Client: What chemical problem does this site on the DUF4242 domain-containing protein from Pseudomonadota pose for a binder?

Consultant: It mixes greasy side chains with charged ones and exposed loop backbone. A binder has to cover the nonpolar parts without leaving buried polar groups short of partners. The structures and binding changes we discuss all come from computation, not measurement.

Client: Here is the target: MKTAFHPLRTLAVAALCALTLSGTALARDIGDTTSTNHRYVIQRSFPKGALDGLDAATKAKVNQTNARFGVKWLMSFANGDKTKTFCVYEGPTEAAIREAAKANHLPVDSITEVPVTLDAH

And the starting nanobody, numbered sequentially along the chain: QVQLVETGGGLVQAGGSLRLSCAASGSTFSSYYMGWFRQAPGKEREFVATINKSGGRTYYADSVKGRFTISRDNGKNMVYLQMHSLKPEDTAIYYCAAALSALFMFSGNPDYWGQGTQVTVSS

This is the structural model for those sequences.
Amino acid sequence: MKTAFHPLRTLAVAALCALTLSGTALARDIGDTTSTNHRYVIQRSFPKGALDGLDAATKAKVNQTNARFGVKWLMSFANGDKTKTFCVYEGPTEAAIREAAKANHLPVDSITEVPVTLDAH
Amino acid sequence: QVQLVETGGGLVQAGGSLRLSCAASGSTFSSYYMGWFRQAPGKEREFVATINKSGGRTYYADSVKGRFTISRDNGKNMVYLQMHSLKPEDTAIYYCAAALSALFMFSGNPDYWGQGTQVTVSS
């Protein structure tokens, strides 16, 4: 009596977790994206020395406070003695920019919305 | 946590001198800018002086420049305000303060305040 011996490779049907496709079709994520990016320039005046030693811990605290208002600090430009700054910000409204500055105790001389980008390129 | 206790306030004649001391306890003292503010009756609290973490840089309000000297001793967790040529306009409650940076100190938003010590300058 011949016993037929099949080498059974048990194919574990690995249920491929399709969780890697939570990025619902990149080509389909279009249309009504309402991400609103309002850009502002804030002018500020400081006493001499106020911006000396501006370190990562100080910047992190400013950024953490800004985040409570949906406000994001992008960059700043200062005059030579760092007594005047021109700070580039994003936020949902001018009011949010003012509230973030108030919460940080930062001076505000003016806030100007600057929605148009012009560059040398 | 940092606790700040001021001493050395009192009554002094115009042209006289006083030395204020601030003892700090708790967290690492050397991690903070230290400073002095003052508040006269009916006025807002105003910046007087600050010193950086190492003591290598000092900053003064224009009204006290040349008359006041801030210093610190990181070994003893002390900050000092030496005041000379005192004027009646220097009469105020003087507060010790600690902040992460010059920015927070100059903005009047330090992390810690002392309880204050009275300085009275009579004419």

How do they meet?

Consultant: Mostly through the binder's CDR3. Ala102, Leu103 and Phe106 lie along the target loop running from Phe46 to Ala50. Ser101 and Phe104 meet the target helix bearing Thr58 and Lys61, while Ser107 and Asn109 touch target His105. The binder's Lys53, Arg57 and Asp111 form salt bridges with target Asp55, Asp52 and Lys61 respectively, and its Tyr59 also hydrogen-bonds to Asp52. Each round is compared with the best design so far, the reference.

Client: What does S101N do in the first round?

Consultant: The modelled interaction gets much weaker. The binder's serine packs against target Thr58 and hydrogen-bonds to it, whereas asparagine yields no reliable binding arrangement. The larger amide may not fit beside the helix.

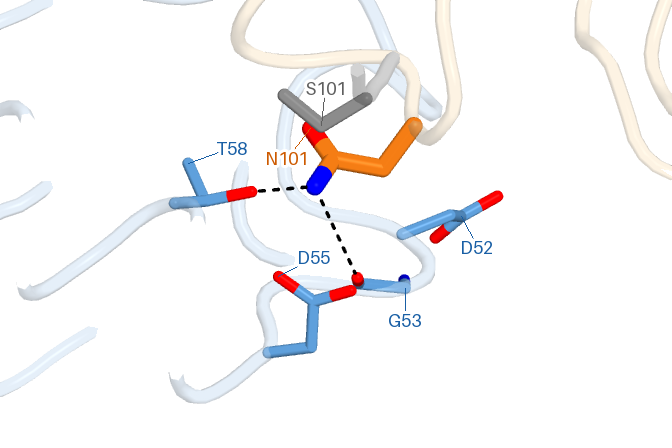
S101N near target Asp52, Gly53, Asp55 and Thr58, with the old side chain gray, the new one orange and target residues blue. The close-ups each come from a single predicted structure, whose polar contacts are dashed; the discussion ignores those that don't recur across predictions.

Client: And F106V, further along CDR3?

Consultant: It is a far poorer predicted binder. The phenyl ring covers target Pro47, Gly49 and Ala50. Valine misses Gly49 and the binder shifts, although its Leu103 picks up target Leu51. Glycine leaves backbone exposed, which a flat ring probably covers better than a short branch.

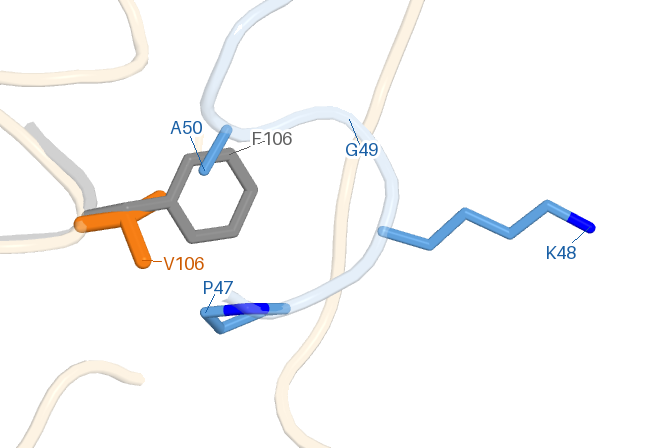
F106V beside target Pro47, Lys48, Gly49 and Ala50.

Client: How does L103M fare?

Consultant: It ranks lower. The binder's leucine nestles against target Phe46, Thr58 and Leu106, with a backbone hydrogen bond to Ala50. Methionine keeps that bond and Leu106, but trades Phe46 and Thr58 for Leu51. Binder Tyr59 also stops packing on Asp52. Leucine's branched shape seems to fill this hollow better.

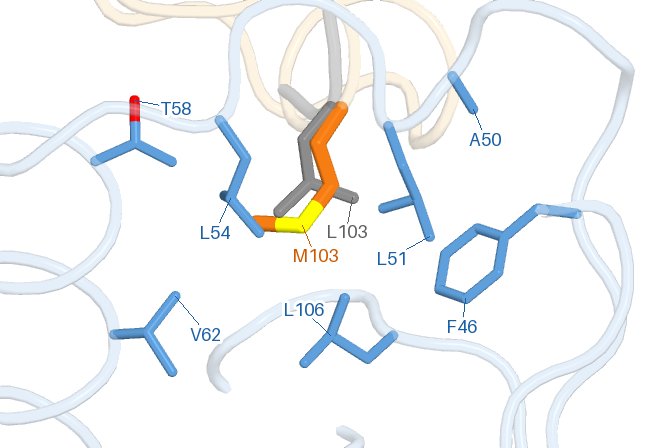
L103M among target Phe46, Ala50, Leu51, Thr58 and Leu106.

Client: What about R57H, in CDR2?

Consultant: That is predicted to be harmless, though no gain, so the reference stays. Arginine's salt bridge to target Asp52 disappears, histidine finds no lasting partner, and binder Tyr59 loses its packing on Asp52. The bridge apparently adds little, perhaps because water competes for the charges.

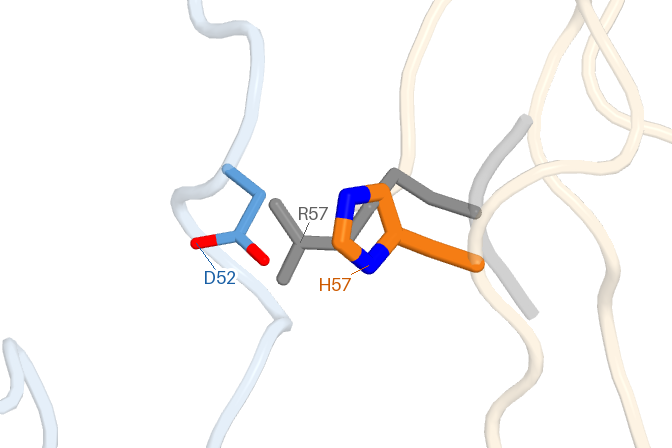
R57H with target Asp52.

Client: Next is S107M.

Consultant: The modelled interaction gets stronger, and this becomes the reference. The binder's serine touches only target His105, while methionine also reaches Phe46, Pro47 and Pro107. Its long, flexible, nonpolar chain plausibly covers a greasy patch that serine leaves open.

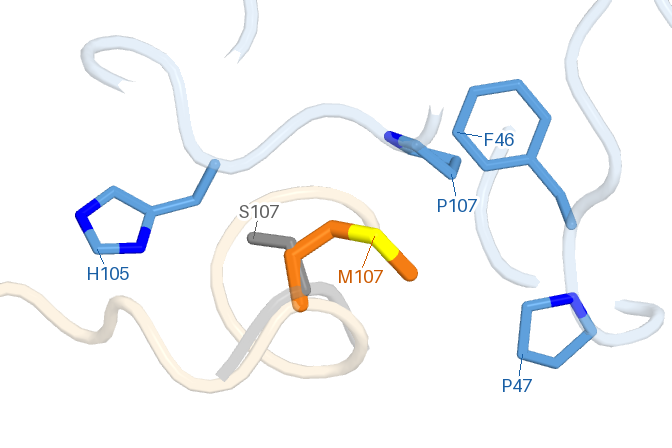
S107M with target Phe46, Pro47, His105 and Pro107.

Client: With Met107 in place, what comes of R57L+D111N?

Consultant: The pair is predicted to be harmful. The salt bridges to target Asp52 and Lys61 both go, and neither new residue makes steady contact. Binder Leu103 gains packing on Thr58, while Tyr59 loses it on Asp52. Since histidine is tolerated at 57, D111N is a suspect, but leucine may behave differently and neither substitution is tested alone.

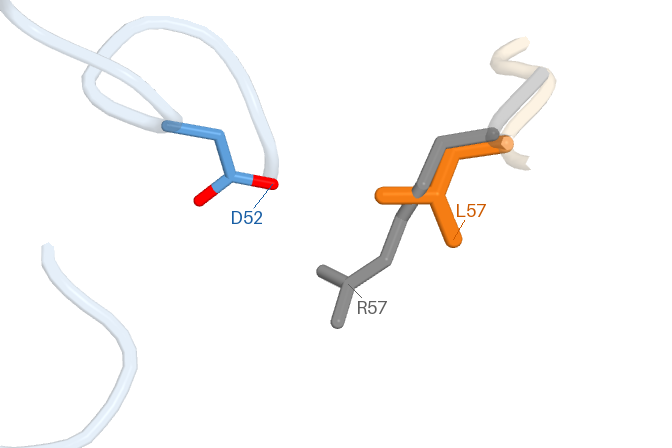
R57L with target Asp52.

Client: And S101N+F106Y?

Consultant: It ranks far lower. No trustworthy pose emerges to replace serine's bond to target Thr58 or the ring's cover of Pro47, Gly49 and Ala50. S101N alone has the same effect, so this says little about tyrosine.

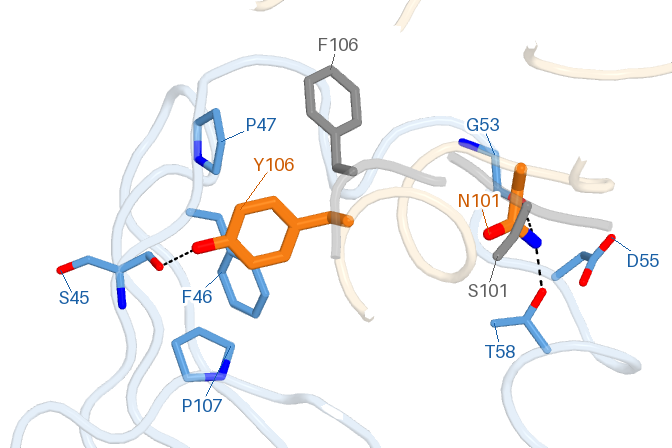
S101N+F106Y near target Phe46, Pro47, Asp55 and Thr58.

Client: What happens with M107R?

Consultant: Predicted binding weakens sharply. Arginine still touches target His105 and Pro107, and hydrogen-bonds to the His105 backbone, but gives up Phe46 and Pro47. The binder also loses the bond from Ser101 to Thr58 and Tyr59's packing on Asp52. A charged tip seems a poor exchange for nonpolar cover here.

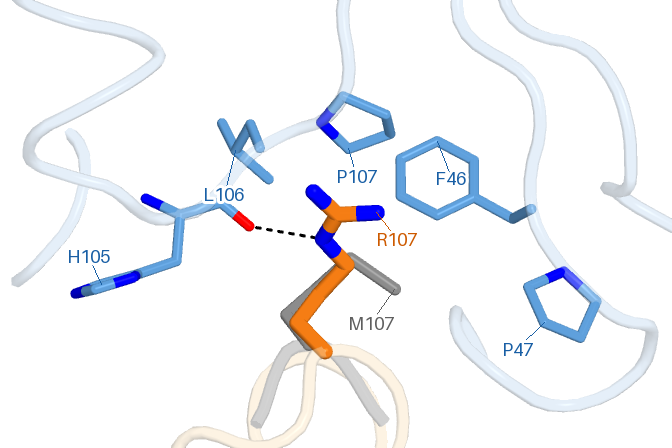
M107R with target Phe46, Pro47, His105 and Pro107.

Client: How about A102Q+N109Q, both in CDR3?

Consultant: This is a better predicted binder and the new reference, still carrying Met107. Where alanine rests on target Ala50, Gln102 hydrogen-bonds to the Gly49 backbone. Gln109 touches His105, as asparagine does. Binder Leu103 gains Thr58 but loses its backbone bond to Ala50, Met107 leaves His105, and Lys53's bridge to Asp55 goes. The new bond to Gly49 may help, but neither substitution can take the credit alone.

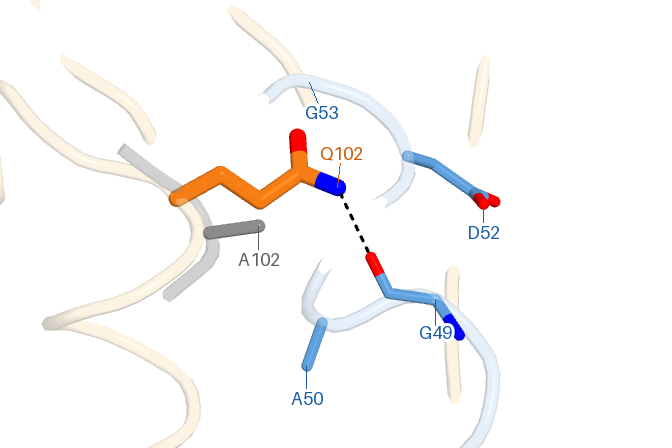
A102Q near target Gly49, Ala50, Asp52 and Gly53.

Client: From there, what does Q102A+M107T give?

Consultant: A much weaker modelled interaction. Ala102 returns to target Ala50, dropping the bond to Gly49, and threonine touches His105 instead of Phe46 and Pro47. Binder Leu103 regains its backbone bond but loses Leu51, and Gln109 bonds to the backbone of target Asn104. Threonine may be too short, though the two substitutions cannot be separated.

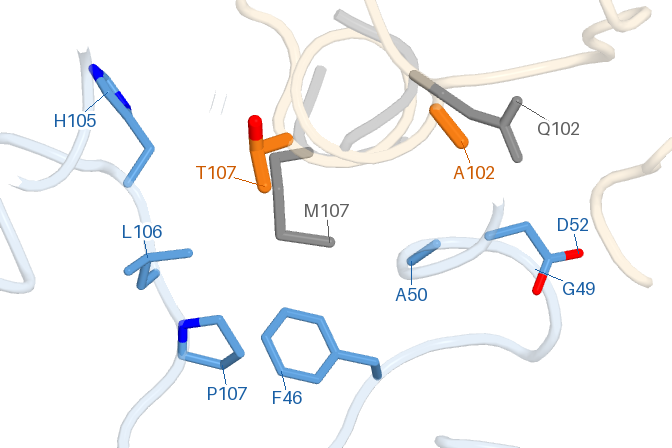
Q102A+M107T with target Phe46, Gly49, Ala50 and His105.

Client: And Q102A+M107I?

Consultant: That ranks far lower too. The bond to target Gly49 goes, and isoleucine likewise reaches only His105. Binder Leu103 makes the same trade, and Asp111 bridges to Lys61 without rescuing the design. Being nonpolar apparently doesn't get a side chain to Phe46 and Pro47, but the change at 102 again clouds the blame.

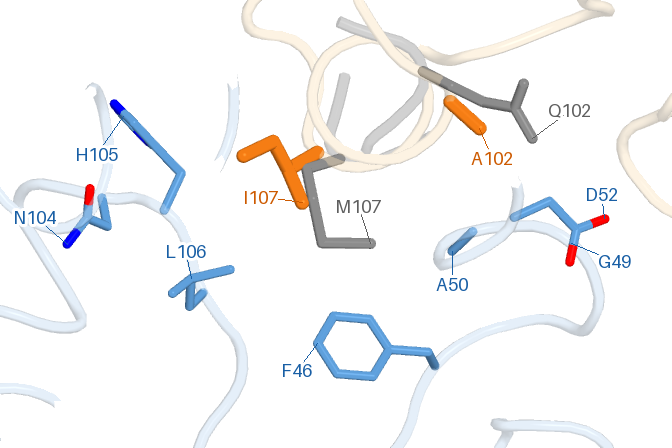
Q102A+M107I with target Phe46, Gly49, Ala50 and His105.

Client: What is the effect of L103G?

Consultant: It is predicted to be very harmful. In the reference, this leucine contacts target Phe46, Leu51, Thr58 and Leu106, and with glycine the complex has no dependable pose. Removing the side chain presumably empties the hollow and loosens CDR3.

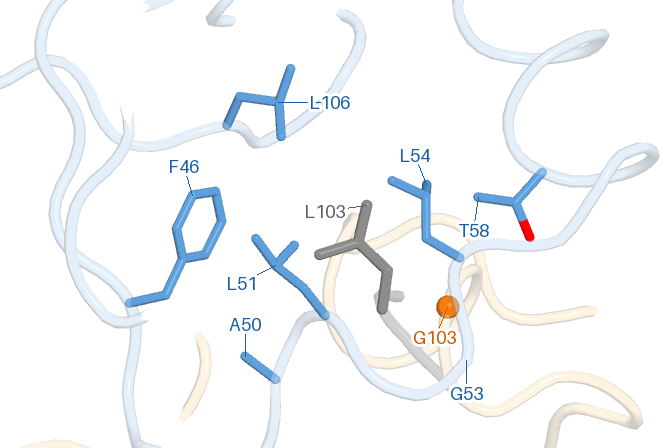
L103G among target Phe46, Leu51, Thr58 and Leu106.

Client: Where does F106I land?

Consultant: It is a poorer predicted binder. Isoleucine touches target Pro47, Gly49 and Ala50 just as phenylalanine does. Binder Gln102 even adds a bond to the Asp52 backbone, and Leu103 adds packing on Ala50. The contacts don't explain the drop, though a flat face may fit more closely.

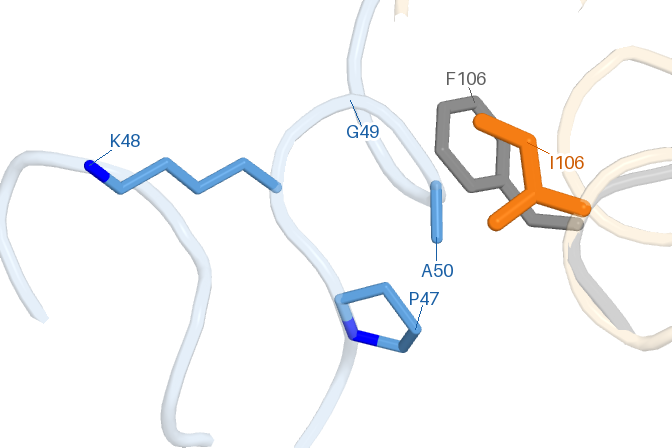
F106I beside target Pro47, Lys48, Gly49 and Ala50.

Client: And L103M+F106Y together?

Consultant: The modelled interaction weakens greatly. Methionine keeps target Leu51, Thr58 and Leu106 but loses Phe46, while tyrosine keeps Gly49 and Ala50 but loses Pro47. L103M is already unfavorable on an earlier reference. Tyrosine's hydroxyl may add to the cost, but its share is uncertain.

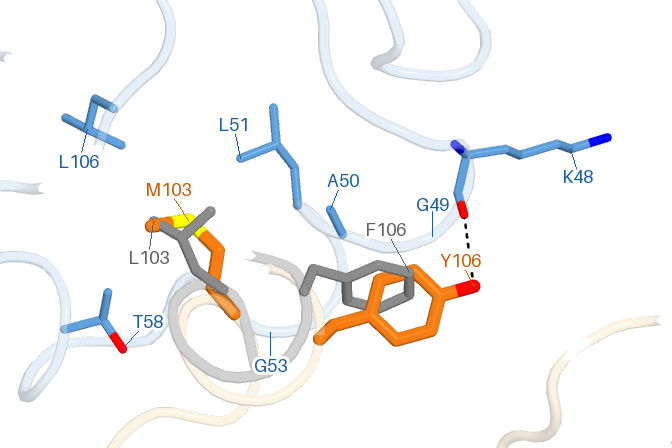
L103M+F106Y with target Gly49, Ala50, Leu51, Thr58 and Leu106.

Client: What about F106W?

Consultant: Tryptophan ranks much lower. It retains phenylalanine's target partners, adds Lys48 and hydrogen-bonds to the Gly49 backbone, so lost contacts are not the explanation. The bigger ring may sit awkwardly against the loop.

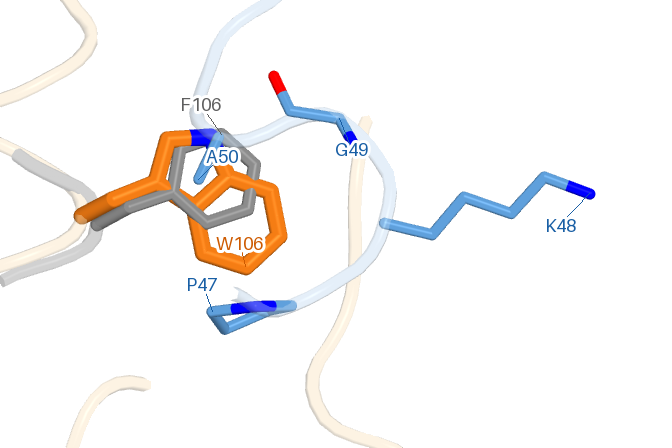
F106W beside target Pro47, Lys48, Gly49 and Ala50.

Client: And S101A?

Consultant: The result is a far poorer predicted binder. Alanine still packs against target Thr58 but cannot form serine's hydrogen bond. Taken with asparagine, this suggests the position needs both small size and a well-placed hydroxyl.

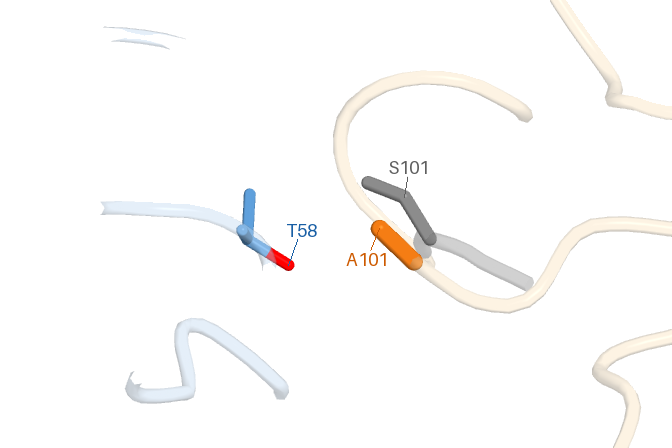
S101A with target Thr58.

Client: Which design is best overall?

Consultant: The one carrying A102Q+S107M+N109Q, which ranks far higher than the start and has a confidently predicted interface: QVQLVETGGGLVQAGGSLRLSCAASGSTFSSYYMGWFRQAPGKEREFVATINKSGGRTYYADSVKGRFTISRDNGKNMVYLQMHSLKPEDTAIYYCAAALSQLFMFMGQPDYWGQGTQVTVSS

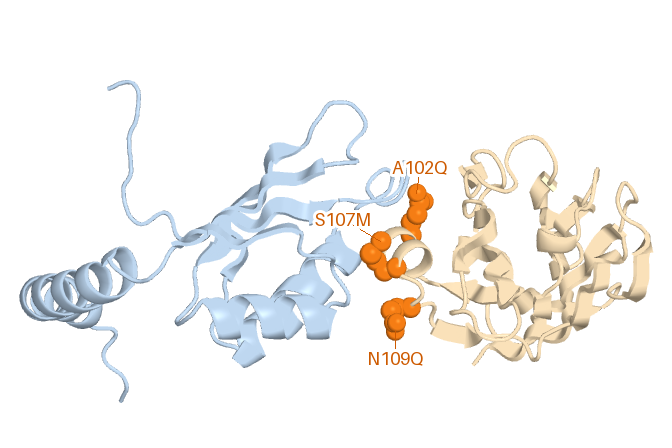
The whole final complex, with the target pale blue, the binder pale orange and the side chains that differ from the start as orange spheres.

Client: So what does this target want from a binder?

Consultant: The predictions favor a closely fitted, largely nonpolar CDR3. On the binder, that means Leu103 in the hollow between target Phe46, Leu51, Thr58 and Leu106, Phe106 over Pro47, Gly49 and Ala50, and a long, uncharged Met107 reaching Phe46 and Pro47. Ser101 supplies a small hydroxyl for target Thr58. Gln102, bonded to the Gly49 backbone, and Gln109, against His105, are favored as a pair. Binder Phe104 on the helix and Tyr59 at Asp52 persist but are untested, and the starting salt bridges are not steady features of the final interface.

The predictions argue against enlarging binder position 101 or removing its hydroxyl, swapping Leu103 for methionine or glycine, and giving 106 a branched chain or a bigger ring. At 107, they disfavor arginine and probably short, branched residues. Extra contacts alone are a poor guide, since shape and placement appear to matter more.